Substitutions in a helical minibinder against a Micromonospora ESAT-6-like protein

The target was an ESAT-6-like protein from Micromonospora, or possibly one domain of it: MSQITVQFGALDMGVDALASAHRTLLSQINDLEAAMQPLLAVWDGTARQAYQQCQADWRRAADDIGRVLTQLKDAVNNSNATMQARERSNTALFGG

The starting design was a minibinder of 89 residues: DLAEELAKLAEALIDGTDEFMKNLEKLAELVEDMEDDEDDDEDLKEILKILPELKKAAKKHKKISEKWKKEFKEFQKKEKEEKKKKKKQ

A model of the two together, with the target as the first chain:
Amino acid sequence: MSQITVQFGALDMGVDALASAHRTLLSQINDLEAAMQPLLAVWDGTARQAYQQCQADWRRAADDIGRVLTQLKDAVNNSNATMQARERSNTALFGG
Amino acid sequence: DLAEELAKLAEALIDGTDEFMKNLEKLAELVEDMEDDEDDDEDLKEILKILPELKKAAKKHKKISEKWKKEFKEFQKKEKEEKKKKKKQ
Repeated sequence: MSQITVQFGALDMGVDALASAHRTLLSQINDLEAAMQPLLAVWDGTARQAYQQCQADWRRAADDIGRVLTQLKDAVNNSNATMQARERSNTALFGG
Repeated sequence: DLAEELAKLAEALIDGTDEFMKNLEKLAELVEDMEDDEDDDEDLKEILKILPELKKAAKKHKKISEKWKKEFKEFQKKEKEEKKKKKKQ
């Protein structure tokens, strides 16, 4: 097994760990939103508006993380494909 | 108590974001080591450009989570004060 193959295995595992952590963050945001609904139904005023703004900001930040994570996944996949193609060319040159 | 549960969920988000950033730092170190060995890999250079952007987004998320935890604590304090007033009536 080549050194490049071992290193890309580690990259894939790292991206998977980040993706898993991000899914957990989204789940926790959903739990907070659900738990807040009874309070929002009976609360009024400045505190409700401040919460709603924080909620919107949380959603946008989580979506930003998701977009950048997709870019990272694509870049890792592209780098792996490039290195595997390079490995095939080198093997073909030196095969008997 | 609902306010206490919400504060605990916010704390869990803060801890999860910290773990996310820790894993991101480990990935950054691995990619830097690989890029040093493979100077002409443009895909590895692209990964190195993406990682700081992802870290910045995670830090923003953490700051919002900390703000939220603070707001829930203030809400809990006001709720306790309201119960104290009702009991006195």

The site was a long, largely hydrophobic strip along the target's helices. The binder's first helix lay against target residues from Q7 to L39, and its acidic connecting loop met target S79, M83 and R86. Its second helix ran back past target L72 and I65 to the target's aromatic W58, Y51 and W43.

All structures and outcomes described here were computed rather than measured, and remain unverified predictions. Each candidate was made from, and compared with, the best design so far, called the template.

With F20→Q/D43→L, the predicted interaction with the target suffered. Binder F20, in the first helix, had nestled among target L18, A21 and I65. Binder D43, early in the second helix, had rested against target N78 and S79 and hydrogen-bonded to T82. The pair put a polar amide in a hydrophobic patch and removed a hydrogen-bonding group, and either could have been costly. The candidate could not be placed reliably on the target, and the starting design remained the template.

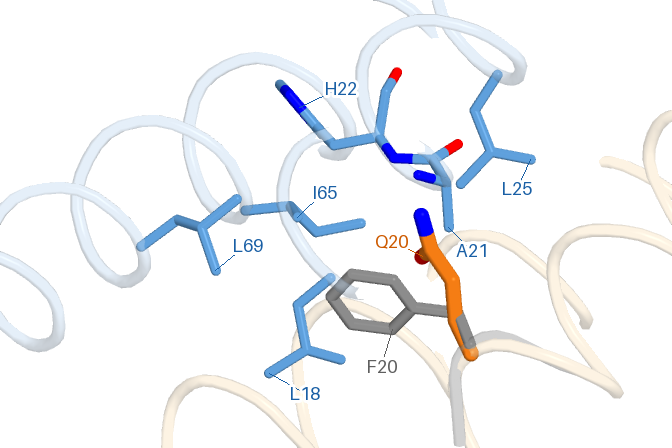
F20→Q laid onto the template's pose, with the old side chain gray, the new one orange, and target residues including L18, A21 and I65 blue. Throughout, dashed lines are the polar contacts of just the one model drawn; the text goes by what most predictions agree on, which may be fewer bonds.

The L9→K candidate was predicted to associate with the target more readily than the template. In the first helix, binder L9 had touched target L32, whereas lysine reached both L32 and A35. Binder E38, in the loop, also gained a contact with target I4. Lysine's long hydrocarbon stem may have preserved the packing while its charged tip suited an edge near the target's acidic D31. This candidate became the template.

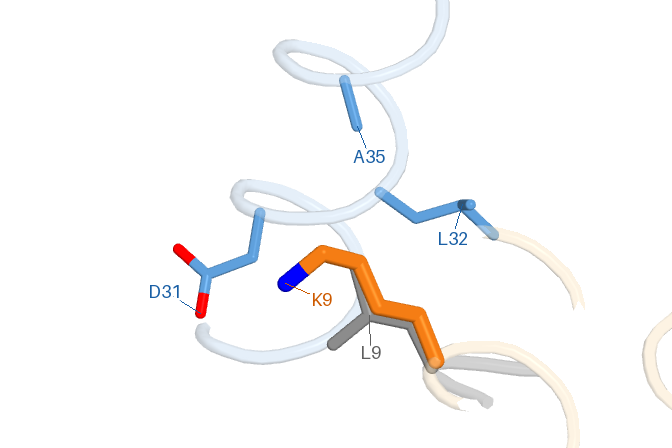
L9→K beside target D31, L32 and A35.

Set against the template, D18→N ranked far lower for predicted binding. Neither side chain at this first-helix position made a lasting contact with the target. Elsewhere, binder D41 lost its hydrogen bond to target S79, and binder H61 parted from target I29. The local contacts did not explain why removing this charge cost so much, and D18 was kept.

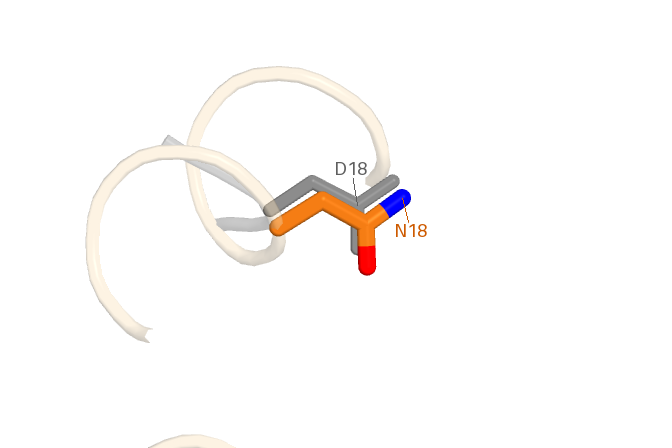
D18→N, with no target residue near enough to be drawn.

The A12→E/L27→F candidate was expected to bind far worse. In the first helix, binder A12 had only grazed target Q28, while binder L27 had fitted against target L11 and G14. A glycine leaves a shallow hollow on a helix, which may have accommodated leucine better than a rigid ring. However, no dependable bound arrangement emerged, and the new glutamate could also have been responsible. Both substitutions were dropped.

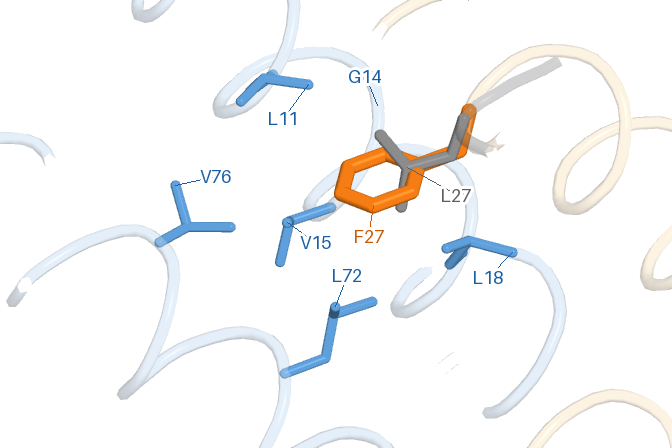
L27→F among target residues including L11, G14, V15 and L18.

With F20→Y, the binder was predicted to grip the target far worse. In the template, binder F20 sat among target L18, A21, I65 and L69, bridging the target's helices. Tyrosine added only a hydroxyl, yet the candidate had no convincing placement. A likely reason was that these nonpolar side chains offered no hydrogen-bonding partner, which would also fit the earlier result with glutamine. The template stood.

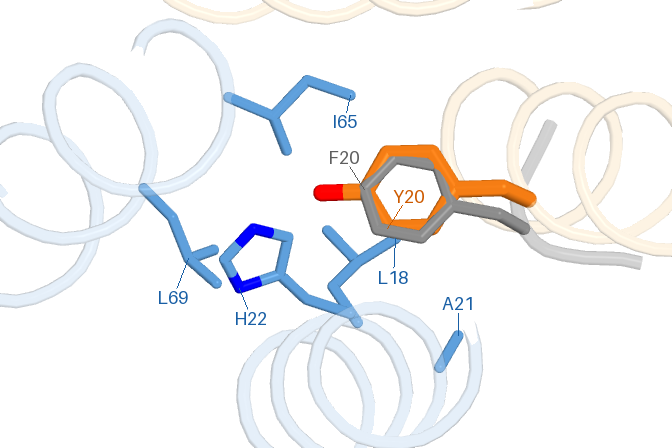
F20→Y with target L18, A21, H22, I65 and L69.

The modelled interaction suffered greatly with F20→Y/M34→Q. Binder M34, at the end of the first helix, had lain against target Q7, F8 and L11, and the new complex was too uncertain to show what glutamine did there. Since tyrosine alone had already caused a large loss, this rejected candidate said little about the value of the methionine.

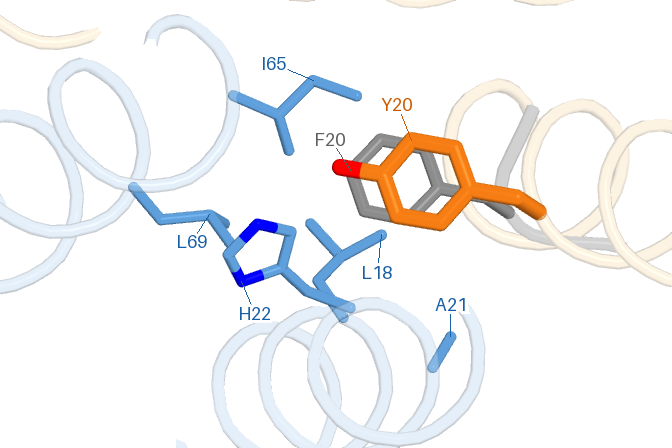
F20→Y laid onto the template's pose, near target L18, A21, H22, I65 and L69.

The W68→F candidate was predicted to associate far less readily than the template. Binder W68, in the second helix, had spanned target W43, Y51, C54 and W58. With phenylalanine, no trustworthy binding position was found. The smaller ring probably could not cover this broad aromatic patch as tryptophan had, and W68 stayed.

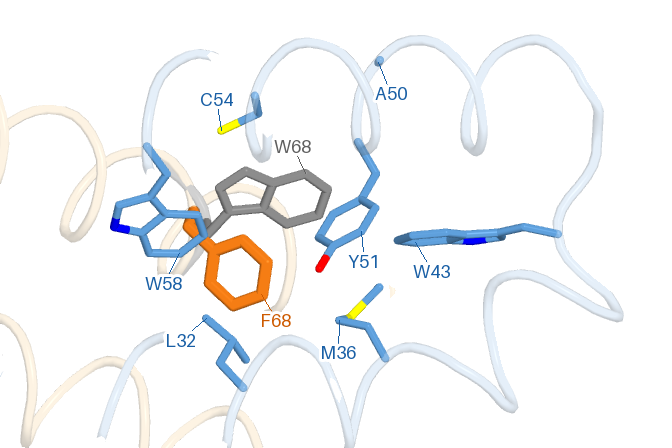
W68→F laid onto the template's pose, with target residues including W43, Y51, C54 and W58.

Compared with the template, F72→W ranked lower for computed binding. Binder F72, a turn beyond W68, had contacted target L32 and M36, but tryptophan lay against target L39 and W43 instead. Binder W68 picked up target L32, while binder F75 lost target L39. The larger ring appeared to redistribute its neighbours' contacts without improving the fit, and it was not retained.

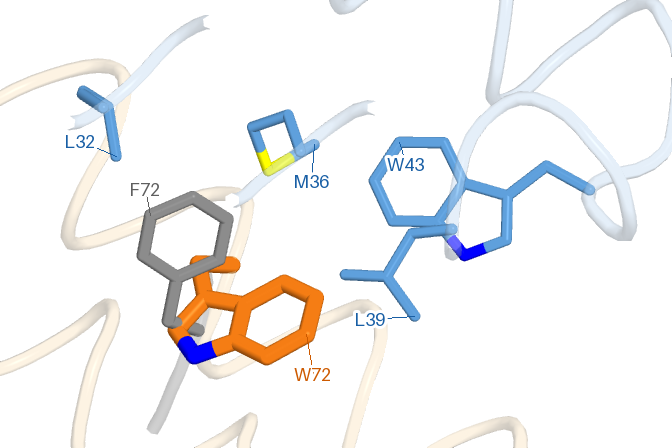
F72→W near target L32, M36, L39 and W43.

The I64→V candidate was expected to bind far worse. In the second helix, valine still touched target D57 and W58, as isoleucine had. The differences lay elsewhere: binder H61 lost target I29, binder F72 lost target L32 and M36, and binder W68 gained target L32. Shortening the side chain may have unsettled the surrounding packing, although its own contacts did not account for so large a loss. The template was unchanged.

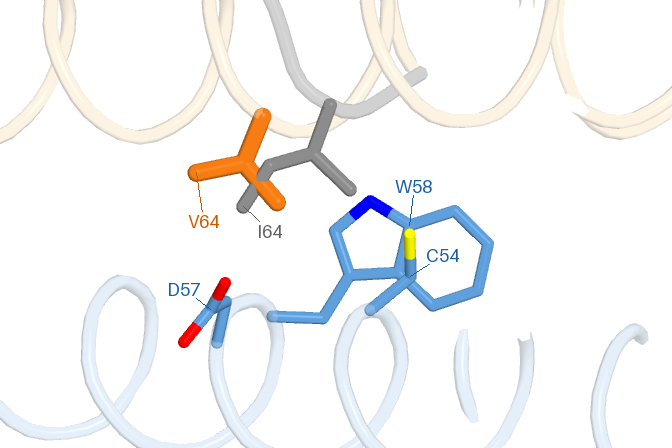
I64→V beside target C54, D57 and W58.

With L44→P, the binder's predicted grip was far weaker. Binder L44 had only brushed target S79, so little direct contact was at stake, yet the candidate could not be positioned with confidence. Proline lacks a backbone amide hydrogen and restricts the chain's geometry, so it may have distorted the start of the second helix and the adjoining loop. It was discarded.

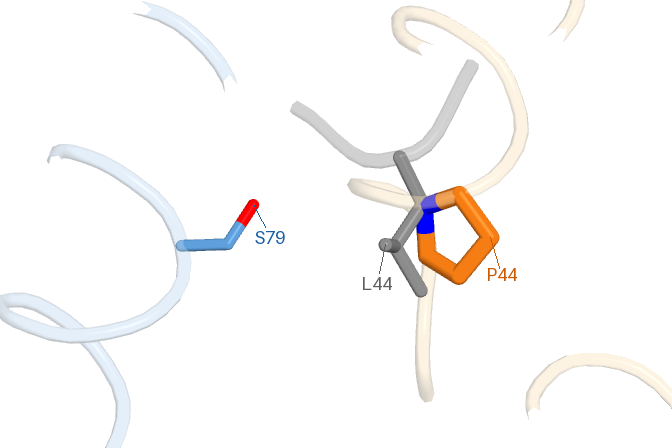
L44→P next to target S79.

The predicted interaction benefited from T17→I/A57→I. In the first helix, binder T17 had scarcely reached target L25, whereas isoleucine settled against it. In the second, binder I57 kept alanine's contacts with target D64 and I65 and added target A61. Binder L13 also gained target I29, and binder D40 formed a salt bridge with target R86. Both larger hydrophobic side chains plausibly filled spare room, but neither was tested alone. They were carried forward together with K9 in the new template.

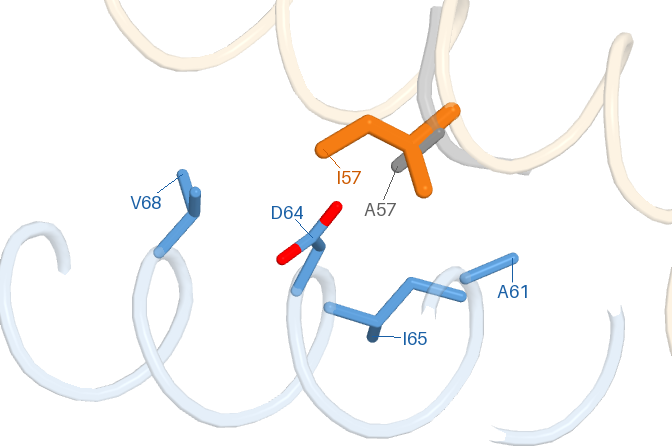
A57→I with target A61, D64, I65 and V68.

The I64→T candidate was predicted to associate more readily than that template. Threonine touched the same target residues as isoleucine, namely C54, D57 and W58. Binder K9, W68 and F72 gained target D31, M36 and L39, respectively, while binder L13, E38 and F72 lost target L25, I4 and L32. Threonine is about the size of valine, which had fared badly, so smallness alone was an unlikely explanation. Its hydroxyl may have suited the partly polar surroundings of target D57, although no hydrogen bond was seen and valine had been tried on an earlier template. T64 was carried forward.

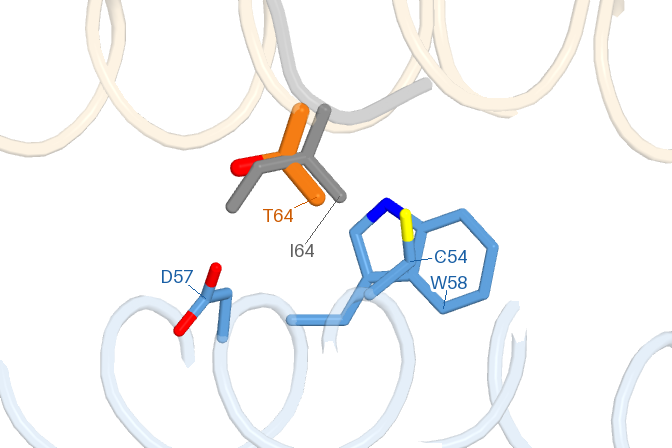
I64→T beside target C54, D57 and W58.

Benchmarked against the updated template, W68→F ranked far lower for predicted binding. This time the new contacts could be examined. Phenylalanine kept target M36, Y51, C54 and W58 and gained target L32, but lost target W43. Binder L13 also left target Q28, and binder T64 left target D57. The repeated loss suggested that tryptophan's breadth, perhaps especially its reach to target W43, mattered more than aromatic character alone. W68 was kept.

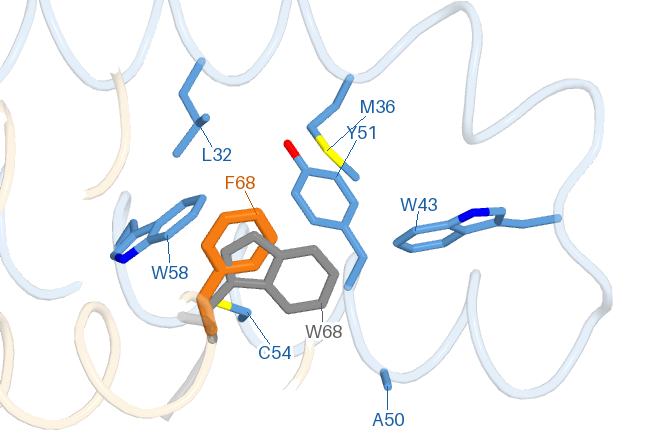
W68→F among target residues including L32, M36, W43, Y51 and W58.

The I47→A/I50→D candidate was expected to bind worse. In the second helix, binder I47 had covered target L72, A75 and V76, while alanine only skimmed L72 and A75. Binder I50 had rested on target Q71 and L72. Aspartate kept these, added target V68, and hydrogen-bonded to target Q71 and the backbone of L72. Binder F20 and L27 gained contacts, but binder H61 lost target I29, and binder T64 lost target C54 and W58. The new hydrogen bonds apparently did not repay the lost hydrophobic packing, and neither substitution was retained.

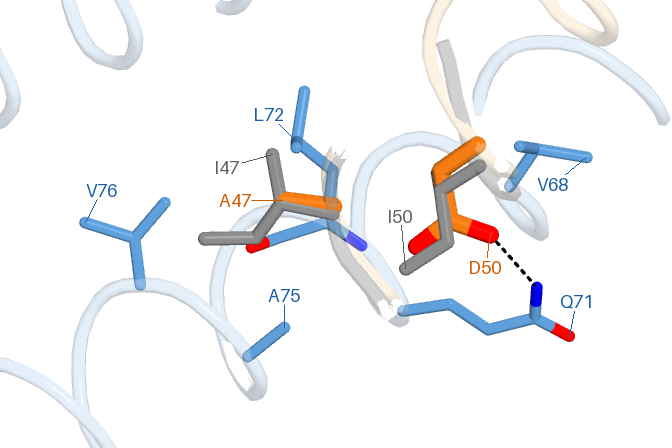
I47→A/I50→D with target V68, Q71, L72, A75 and V76.

With I50→D alone, the modelled grip was also weaker than the template's. Aspartate made the same hydrogen bonds, and binder H61 and T64 lost the same contacts, despite gains elsewhere such as binder L13 on target L32. This substitution was therefore unfavorable even with binder I47 intact. Stripping water from a carboxylate beside target V68 and L72 probably cost more than the hydrogen bonds returned. I50 stayed.

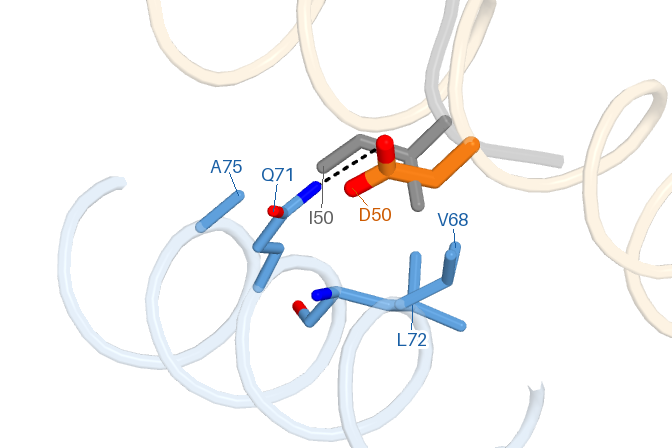
I50→D near target V68, Q71, L72 and A75.

The computed interaction suffered with N23→L/W68→F. In the first helix, leucine sat against target A17 and L18, which binder N23 had only lightly touched. Binder F68 gained target L32 but lost target W43 and C54, and binder K9 and T64 lost target D31 and D57, respectively. The setback was milder than with W68→F alone, hinting that the leucine's added packing helped. It was never tested with W68 in place, and the template stood.

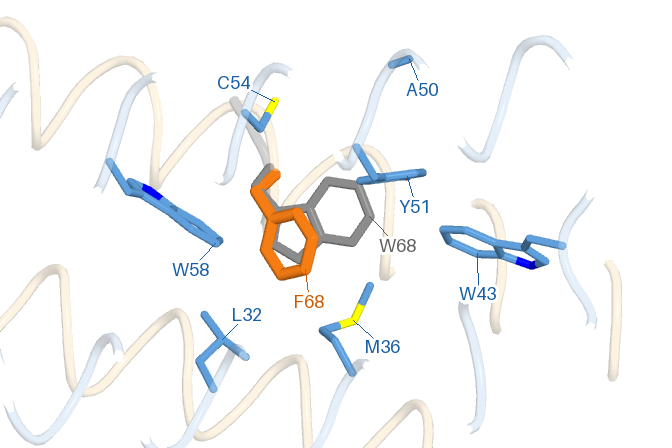
W68→F with target residues including M36, W43, Y51, C54 and W58.

The F72→L candidate was predicted to associate about as readily as the template. Binder F72 had by then come to lie on target L39 and W43, and leucine kept only W43. A smaller hydrophobic side chain seemed adequate where the bulkier tryptophan had earlier been unfavorable. With no clear gain, F72 was retained.

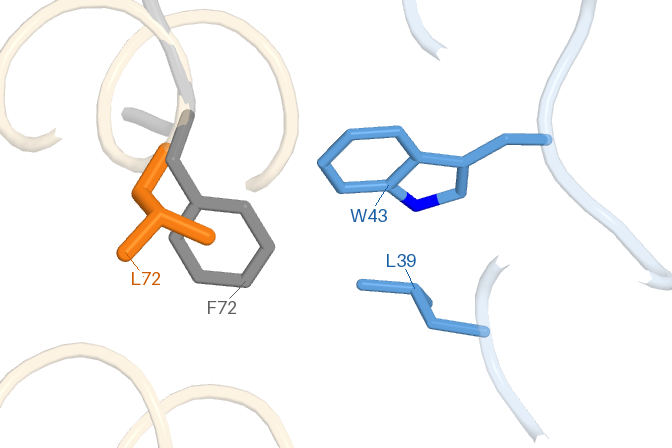
F72→L beside target L39 and W43.

The best design overall carried L9→K/T17→I/A57→I/I64→T. It ranked far above the starting design for predicted binding, and its interface was modelled with confidence.

Its sequence was: DLAEELAKKAEALIDGIDEFMKNLEKLAELVEDMEDDEDDDEDLKEILKILPELKKIAKKHKKTSEKWKKEFKEFQKKEKEEKKKKKKQ

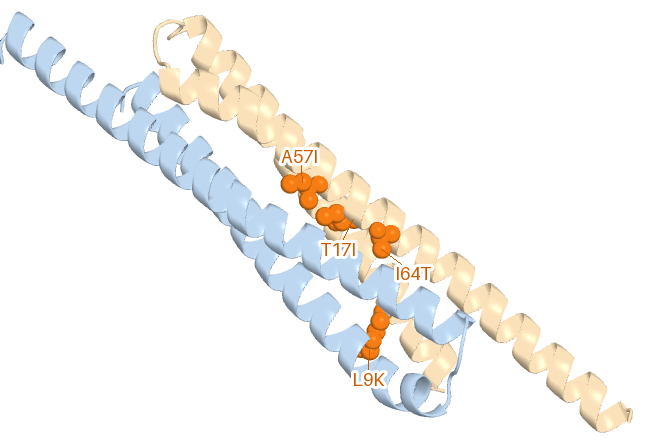
The whole final complex, with the target pale blue, the binder pale orange, and the side chains that differ from the start as orange spheres.

Taken together, the predictions favored a closely fitted hydrophobic face on both binder helices. The clearest anchors were binder F20, an unsubstituted ring among target L18, A21 and I65, and binder W68, a broad ring spanning target W43, Y51, C54 and W58. Isoleucine was preferred to aspartate at binder position 50, and isoleucines at 17 and 57 were favored as a pair. Binder L27, M34 and I47 extended the hydrophobic face, although none was changed alone, and binder position 72 accepted either phenylalanine or leucine.

Polar side chains were favored where they preserved packing beside acidic target residues, as with binder K9 near target D31 and binder T64 near target D57. On the binder, the predictions argued against polar groups at position 20, a smaller ring at 68, tryptophan at 72, valine at 64 and a negative charge at 50. They also disfavored proline at 44 and asparagine in place of D18, so even positions with little or no target contact could not be assumed free to change.